The target is an ANTAR domain-containing protein from an unclassified Streptomyces, and the sequence used here may be just one domain of it. The site is a mostly helical surface, with hydrophobic side chains bordered by polar and acidic ones. Facing it is a two-helix minibinder of 63 residues.

Target sequence: MTTSREQWARTDGTFETAITRLESRNAQLQQAVDSHAVVDQAIGVLIAVYGLEPAAGFEVLREVSQRTNTKLHAIAATLIGWALGDPLPAQVRQELESAAQVRARCQDVQDQNVSSGQRPRS

Starting binder: SNKNKAIILNLAKELYHLYPSYRRIIKELEELGEEAEEIKREVEKEFEKQKSRATEKLRELIS

The predicted pose of the binder on its target:
């Protein structure tokens, strides 16, 4: 059982209202920014498969696009097709694995620094 | 239409959008100062939980 919700209700109605608003915005953002795009979904696949943050995922797509001389959205569509069960062309697989592995290692180091208690300023 | 296809696309979209939503919530909580530190910790914990759940499920589906 969590005690945090009970503490919120007892502490201050301002905090409870802020949390409710933030939770509602989070859900709405996931639905309302449902605008497109094959690129956004491809980045989500890269987050899941390689542990990349969104900015790194975008850079991977850009690098693969450049190395295969293929438009960015076409690379993204190819990756989504692969996630849905289609084969991944060998050239794209090779460039994708190369670009993603380098960036995943860099993120591992940075994620450990954040997880080890780096304090945000407030 | 495959149920798995819709789930994969929704999970991928969820993972992409989770980060900007989380960053905005954390920024607003930081503006409230030390009074919001416990709430901030719970939001961070929920972010990691949602990220891990979506990641594991998506990996399972696209194996």
């Amino acid at each position: 059982m969590t005690t945090s919700r009970e503490q919120w209700a007892r502490t201050d109605g301002t905090f409870e209202t802020a949390i409710t608003r933030l939770e509602s915005r989070n859900a709405q953002l996931q639905q309302a920014v449902d605008s497109h795009a094959v690129v956004d979904q491809a980045i989500g696949v890269l987050i899941a498969v390689y542990g990349l943050e969104p900015a790194a995922g975008f850079e991977v797509l850009r690098e693969v696009s450049q190395r295969t001389n293929t438009k960015l959205h076409a690379i993204a569509a190819t990756l989504i097709g692969w996630a849905l069960g289609d084969p991944l062309p060998a050239q794209v697989r090779q460039e994708l694995e190369s670009a993603a592995q380098v960036r995943a290692r860099c993120q591992d180091v940075q994620d450990q620094n954040v997880s080890s208690g780096q304090r945000p300023r407030s | 239409s495959n149920k798995n296809k819709a789930i994969i696309l929704n999970l991928a979209k969820e993972l992409y959008h989770l980060y900007p939503s989380y960053r905005r919530i954390i920024k607003e909580l930081e503006e409230l100062g030390e009074e919001a530190e416990e709430i901030k910790r719970e939001v961070e914990k929920e972010f990691e939980k949602q990220k891990s759940r979506a990641t594991e499920k998506l990996r399972e589906l696209i194996s």

All structures and outcomes here are computed, and none has been confirmed by experiment. Each candidate mutates the running best, initially the starting binder, and is compared with it.

## Candidate 1: Tyr16Arg/Lys40Trp

Tyr16, on the binder's first helix, packs against the target's Asp40, Ile43 and Pro54. Lys40, on its second helix, makes no lasting contact. Introduced into the running best, Tyr16Arg/Lys40Trp produces a large predicted loss in binding.

The variant has no reliable docked position. Arginine could in principle pair with the target's aspartate, but it is probably a poor substitute for a ring against isoleucine and proline. The new tryptophan may share the blame.

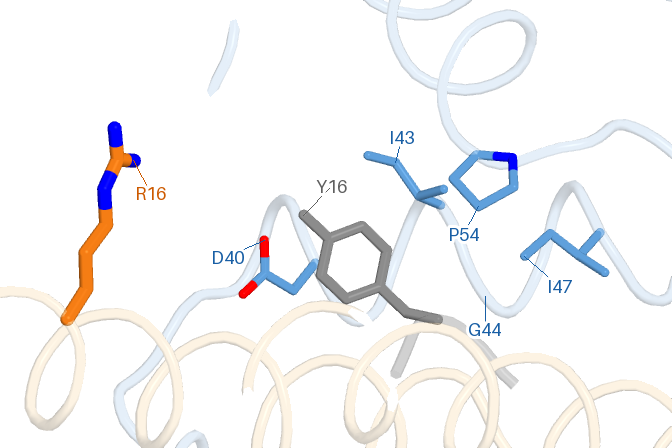
Tyr16Arg near the target's Asp40, Ile43 and Pro54, with the old side chain gray, the new one orange and target residues blue. Dashes in these pictures mark polar contacts in a single prediction; the text counts only contacts that most of the models share.

## Candidate 2: Ile25Val/Arg59Ser

The binder's Ile25 rests on the target's Leu22 and Asn26, while its Arg59 lies against the target's Ala48 and hydrogen-bonds to that residue's backbone. The short version for Ile25Val/Arg59Ser: much worse predicted binding.

No convincing complex emerges. Both side chains get shorter, and serine probably cannot reach the backbone as arginine does, though the two effects cannot be separated.

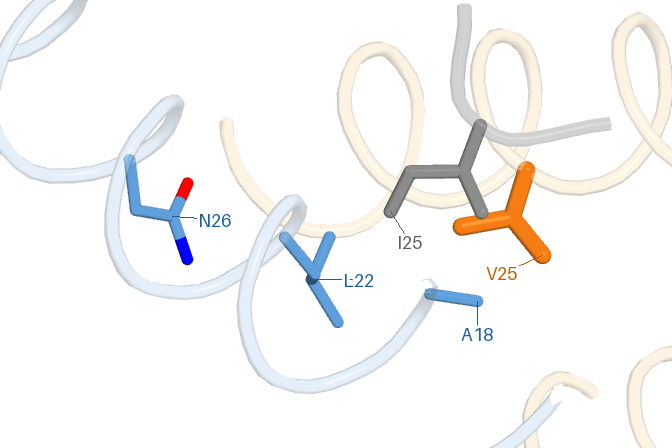
Ile25Val with the target's Ala18, Leu22 and Asn26.

## Candidate 3: Tyr19Glu/Arg59Tyr

Tyr19, on the binder's first helix, covers the target's Ile47, Glu53 and Pro54, and Arg59 still holds the backbone of the target's Ala48. One would expect the Tyr19Glu/Arg59Tyr variant to bind far more weakly than the running best.

Its placement is uncertain. Glutamate would bring a negative charge beside the target's Glu53 and give up aromatic packing, while tyrosine may not reproduce the arginine's hydrogen bond. Either could be costly.

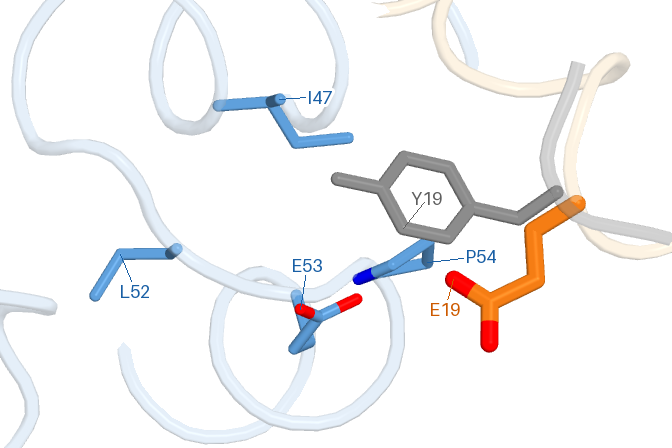
Tyr19Glu with the target's Ile47, Glu53 and Pro54.

## Candidate 4: Lys5Arg/Ile62Met

Near the two ends of the binder, Lys5 touches the target's Leu84 and Ile62 touches the target's Ala83. Introduced into the running best, Lys5Arg/Ile62Met produces a predicted gain in binding.

Arg5 keeps the leucine contact, and Met62 spreads across the target's Val45, Val49, Trp82 and Ala83. The binder's His17 leaves the target's Gln30. Long, flexible methionine plausibly fills this hydrophobic patch better than branched isoleucine, although arginine may also contribute. Both mutations are carried forward.

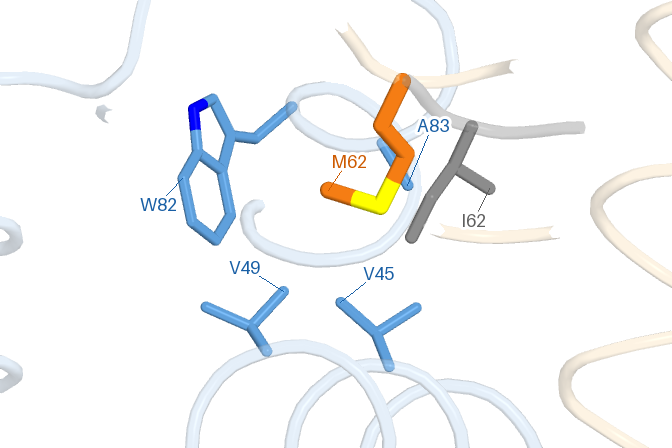
Ile62Met with the target's Val45, Val49, Trp82 and Ala83.

## Candidate 5: Tyr19His

This candidate changes only the binder's Tyr19, which sits where the target's helical Ile47 meets the loop residue Glu53 and neighboring Pro54. The short version for Tyr19His: a large drop in predicted binding.

The binder no longer docks with any certainty. Histidine is aromatic too, but smaller and more polar, which suggests that this spot needs tyrosine's broader, more hydrophobic ring.

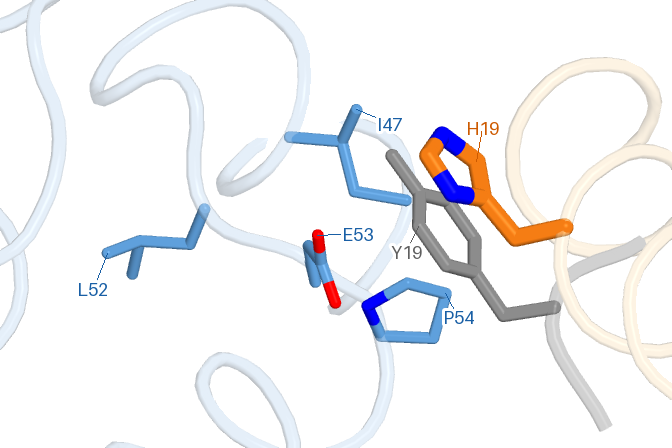
Tyr19His with the target's Ile47, Leu52, Glu53 and Pro54.

## Candidate 6: Lys13Gly

The binder's Lys13 formed a salt bridge with the target's Asp34 in the starting model, but in the running best it only grazes the target's Gln41. One would expect the Lys13Gly variant to bind far more tightly.

Gly13 also just brushes that glutamine, but the binder repositions and its Ile8 gains contact with the target's Ala83. Glycine usually destabilizes a helix, so a likely explanation is that removing a long side chain lets the helix seat better. Lys13Gly joins the running best.

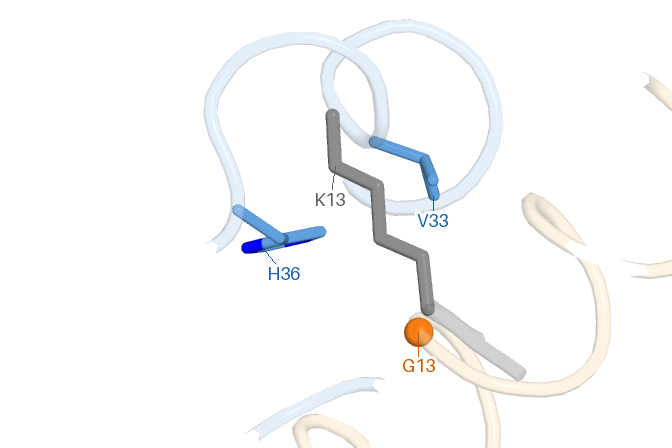
Lys13Gly with the target's Val33 and His36.

## Candidate 7: Arg5Lys/Tyr19His

The binder's Arg5 leans on the target's Leu84, and its Tyr19 on the target's Ile47, Glu53 and Pro54. Introduced into the running best, Arg5Lys/Tyr19His produces a steep predicted loss in binding.

The model finds no dependable arrangement. Histidine alone had this effect earlier, so the result says little about restoring lysine.

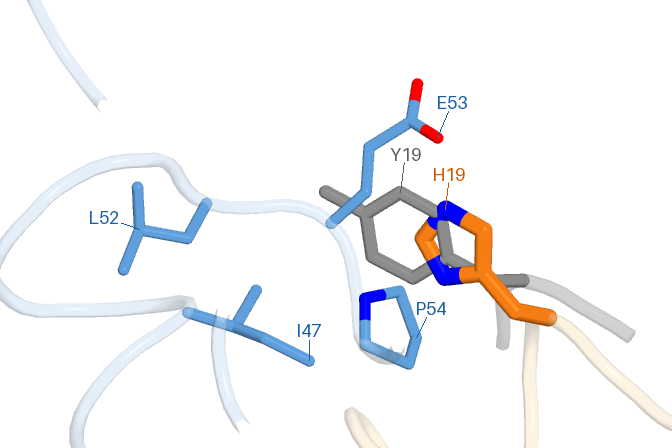
Tyr19His, from the Arg5Lys/Tyr19His pair, with the target's Ile47, Glu53 and Pro54.

## Candidate 8: Pro20Met/Arg23Leu

Pro20 and Arg23 lie about a turn apart on the binder's first helix, and neither touches the target consistently. The short version for Pro20Met/Arg23Leu: better binding is expected.

Both new side chains pack on the target's Pro54. The binder shifts, its His17 hydrogen-bonds to the target's Asp40, and its Arg24 is no longer near the like-charged Arg25 of the target. Meanwhile the binder's Ile8 and Arg59 stop packing on the target's Ala83 and Ala48, respectively.

Hydrophobic cover for the target's proline probably helps, and removing the binder's own proline may regularize its helix. Both mutations are kept.

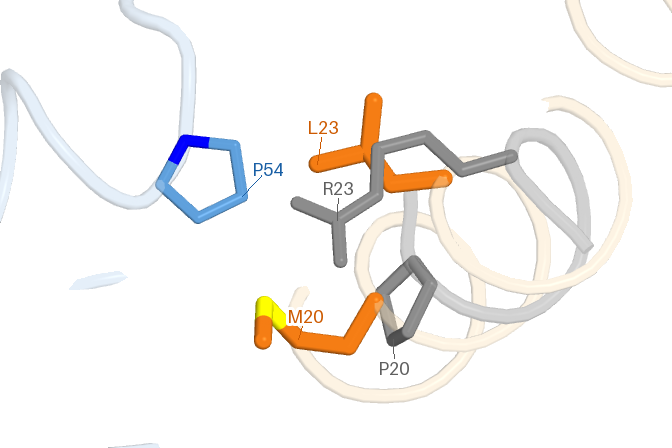
Pro20Met and Arg23Leu with the target's Pro54.

## Candidate 9: Tyr19His

The binder's Tyr19 still contacts the target's Ile47, Glu53 and Pro54, now with Met20 and Leu23 alongside it. One would expect the Tyr19His variant to bind much more weakly than this running best.

His19 retains the target's Glu53 and Pro54 but misses Ile47. As the binder moves, its Arg59 regains packing on the target's Ala48 and loses a hydrogen bond to the backbone of the target's Val49. The new neighbors apparently cannot make up for the smaller ring.

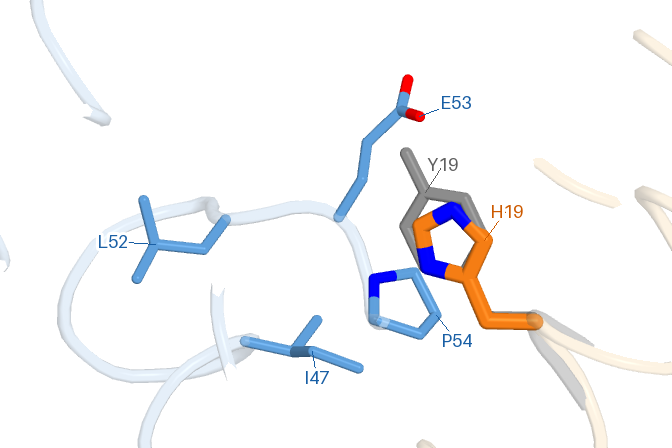
Tyr19His with the target's Ile47, Leu52, Glu53 and Pro54.

## Candidate 10: Arg5Tyr/His17Lys

The binder's Arg5 packs on the target's Leu84, and its His17 hydrogen-bonds to the target's Asp40. Introduced into the running best, Arg5Tyr/His17Lys produces a large loss in modelled binding.

The binder shifts, with Tyr5 still on the leucine and Lys17 making no stable contact. Losing the hydrogen bond is a plausible cause, though tyrosine may contribute. A positive charge near an aspartate does not guarantee a salt bridge.

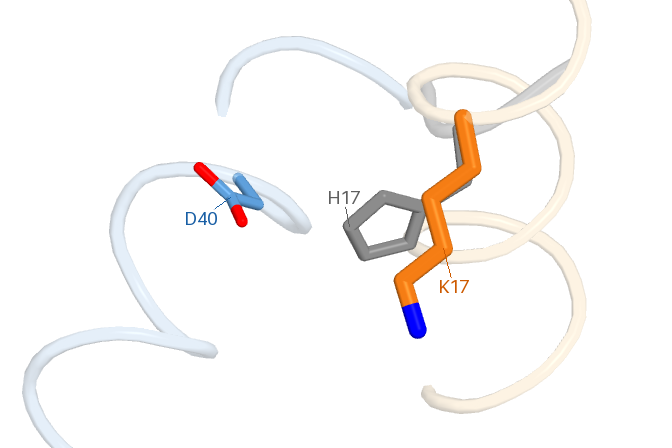
His17Lys with the target's Asp40.

## Candidate 11: Ala12Leu/Leu15Val

On the binder's first helix, Ala12 sits against the target's Gln41 and Gly44, and Leu15 against the target's Ile47 and Ala48. The short version for Ala12Leu/Leu15Val: far worse computed binding.

Leu12 contacts the target's Gln41 and Val45, while Val15 keeps only Ile47. In the displaced binder, Leu9 stops packing on the target's Gln41 and Ile80, and His17 loses its bond to the target's Asp40. A target glycine lets helices approach closely, so leucine may wedge them apart just as valine shortens the binder's reach.

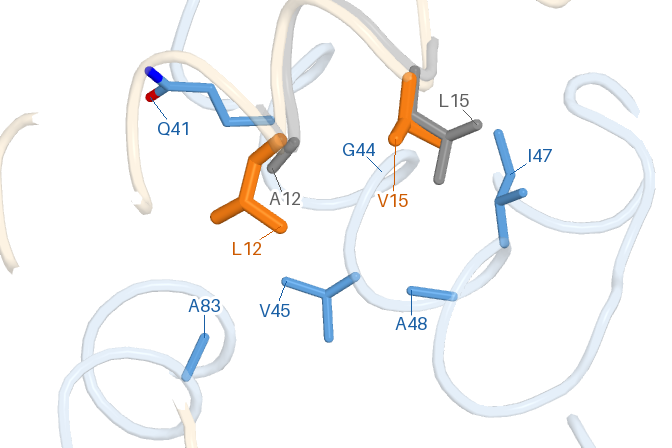
Ala12Leu and Leu15Val with the target's Gln41, Gly44, Val45, Ile47 and Ala48.

## Candidate 12: Arg5Leu/Met20Arg

The binder's Arg5 and Met20 touch opposite ends of the site, at the target's Leu84 and Pro54 respectively. One would expect the Arg5Leu/Met20Arg variant to bind far less tightly.

No trustworthy pose results. Arginine may be too polar a partner for the proline, but every replacement of Arg5 has come with a second mutation, leaving its role unresolved.

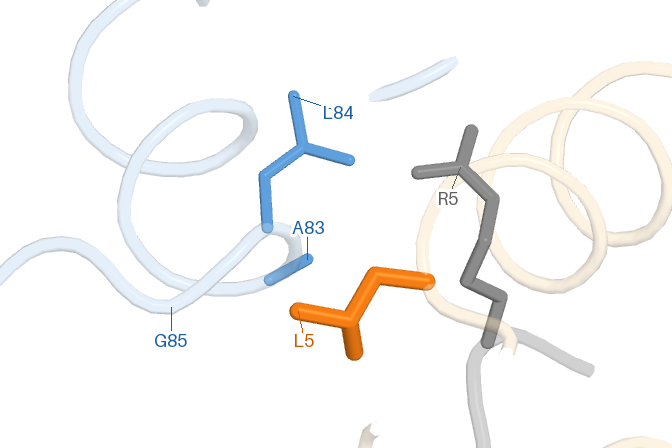
Arg5Leu with the target's Ala83, Leu84 and Gly85.

## Candidate 13: Glu31Ala/Thr55Ala

The binder's Glu31 has no regular partner on the target, while Thr55, on the second helix, meets the target's Ala48. Introduced into the running best, Glu31Ala/Thr55Ala produces a computed gain in binding.

Ala31 makes no steady contact, and Ala55 keeps the old one. The binder resettles so that its Ile8, Arg59 and Met62 pack on the target's Ala83, Ala48 and Trp82, respectively. In exchange, it loses Leu9's contact with the target's Ile80 and Arg59's bond to the target's Val49 backbone.

A smaller residue at 55 may allow a closer fit, and alanine favors helices at either position. Both mutations stay.

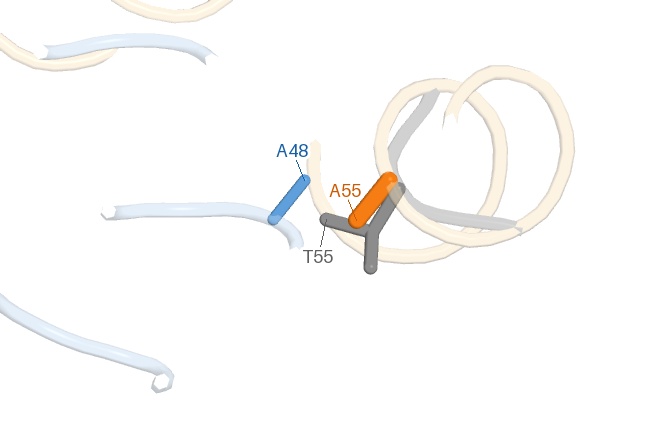
Thr55Ala with the target's Ala48.

## Candidate 14: Lys3Glu/Tyr19His

The binder's Lys3 makes no persistent contact, and its Tyr19 remains on the target's Ile47, Glu53 and Pro54. The short version for Lys3Glu/Tyr19His: worse binding is predicted.

Although the binder shifts, His19 keeps tyrosine's partners, and Glu3 finds none. Touching the same residues need not mean covering them equally well.

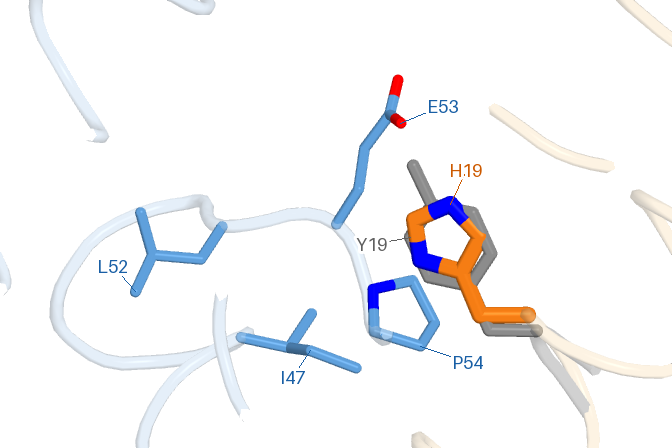
Tyr19His, from the Lys3Glu/Tyr19His pair, with the target's Ile47, Glu53 and Pro54.

## Candidate 15: Asn4Arg/Tyr19His

Here the binder's Asn4, which has no steady contact, changes along with the tyrosine covering the target's Ile47, Glu53 and Pro54. One would expect the Asn4Arg/Tyr19His variant to bind more weakly.

Arg4 stays unengaged and His19 preserves the tyrosine's contacts. The contacts alone do not explain the loss, though histidine's earlier results make it the suspect.

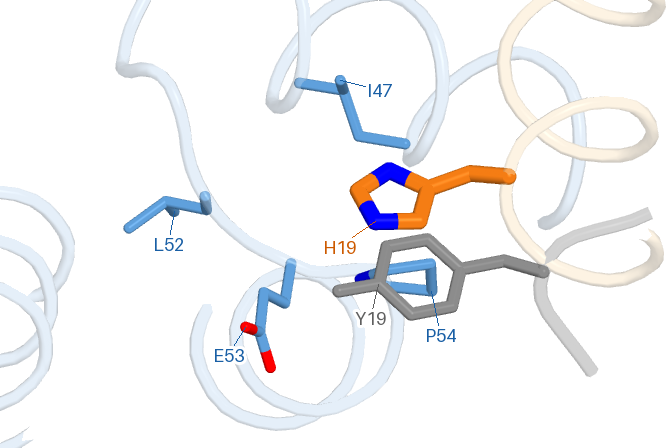
Tyr19His, from the Asn4Arg/Tyr19His pair, with the target's Ile47, Glu53 and Pro54.

## Candidate 16: Tyr19His/Ile26Met

The binder's Tyr19 lies on the target's Ile47, Glu53 and Pro54, whereas Ile26, further along the helix, has no lasting contact. Introduced into the running best, Tyr19His/Ile26Met produces a predicted loss in binding.

His19 holds the same partners and Met26 adds none. The binder's Ala12 loses the target's Gly44, perhaps a sign of looser helix packing.

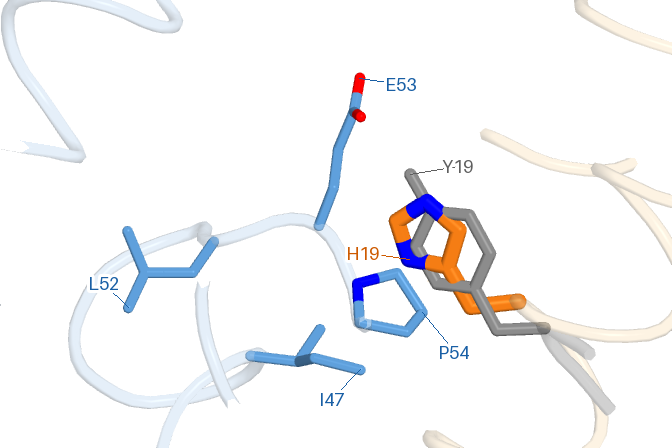
Tyr19His, from the Tyr19His/Ile26Met pair, with the target's Ile47, Glu53 and Pro54.

## Candidate 17: Tyr19His/Leu32Met

The binder's Leu32 touched the target's Phe15 at the start but no longer has a steady partner. Tyr19 still spans the target's Ile47, Glu53 and Pro54. The short version for Tyr19His/Leu32Met: weaker predicted binding.

His19 again keeps those contacts, and Met32 makes none. The binder's Ala12 parts from the target's Gly44, and its His17 loses the bond to the target's Asp40. The shared histidine is the simplest explanation for this run of losses.

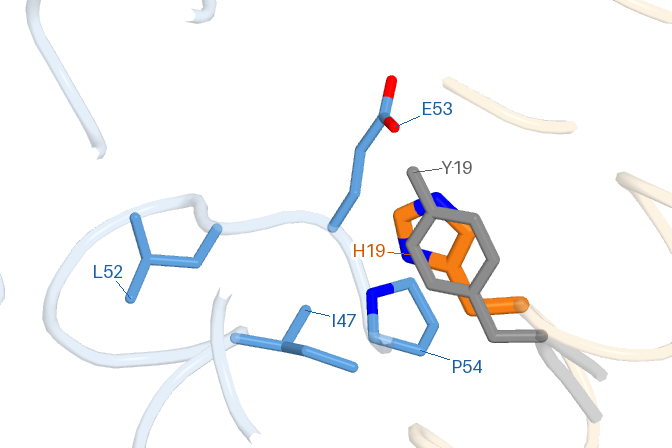
Tyr19His, from the Tyr19His/Leu32Met pair, with the target's Ile47, Glu53 and Pro54.

## Candidate 18: Leu23Val/Glu46Leu

The binder's Leu23 packs on the target's Pro54, while its Glu46 has no stable contact. One would expect the Leu23Val/Glu46Leu variant to bind about as tightly as the running best.

Neither new residue engages the target, and the binder's Ile8 loses the target's Ala83. These contacts may be dispensable, unless Leu46 compensates indirectly. Neither mutation is kept.

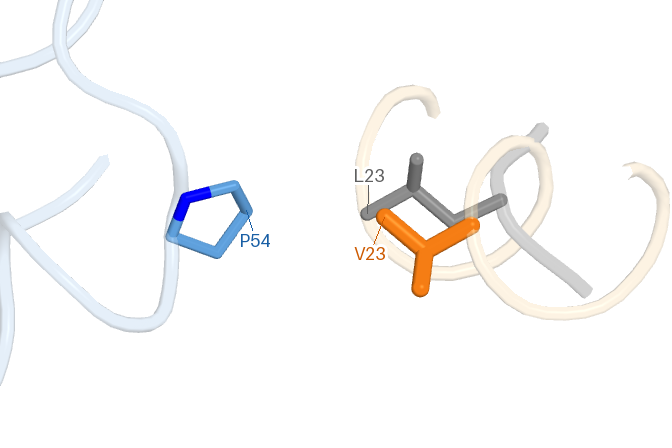
Leu23Val with the target's Pro54.

## What this target wants from a binder

The overall best is candidate 13, carrying Lys5Arg/Lys13Gly/Pro20Met/Arg23Leu/Glu31Ala/Thr55Ala/Ile62Met. Its interface is modelled with confidence, and it is predicted to bind far better than the starting design.

Final binder: SNKNRAIILNLAGELYHLYMSYLRIIKELEALGEEAEEIKREVEKEFEKQKSRAAEKLRELMS

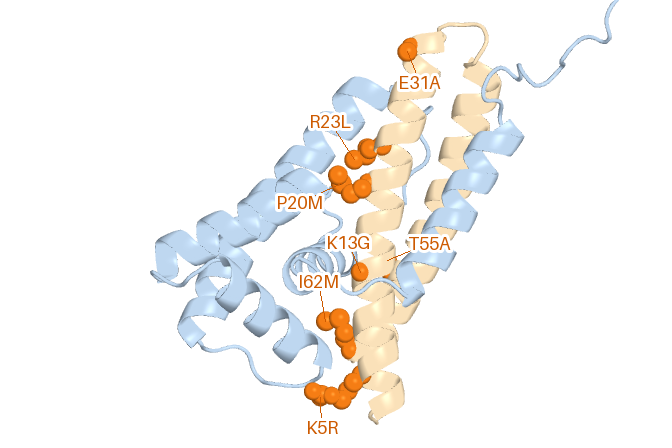
The whole final complex, with the target pale blue, the binder pale orange and side chains that differ from the start as orange spheres.

The predictions favor a first helix that is small in the middle and hydrophobic on either side. Glycine at binder position 13 is the one gain traced to a single mutation, and Ala12 fits against the target's Gly44. Toward one end, Arg5, Ile8 and Leu9 gather around the target's Leu84. Toward the other, Leu15, Tyr16, Tyr19 and Met20 cover the target's Ile43, Ile47, Ala48 and Pro54, with Leu23 seemingly optional. The binder's His17 supplies a hydrogen bond to the target's Asp40.

On the second helix, the predictions favor Ala55, Leu58 and Arg59 around the target's Ala48, with the arginine bonding to its backbone. A flexible hydrophobic residue, Met62, suits the target's Val45, Val49, Trp82 and Ala83.

The clearest thing to avoid is histidine in place of the binder's Tyr19, which lowers predicted binding in every setting tried. More tentatively, since these changes came in pairs, the predictions disfavor bulk at binder position 12, a shorter side chain at 15, charged residues at 16, 19 or 20, and replacing Arg5, His17 or Arg59.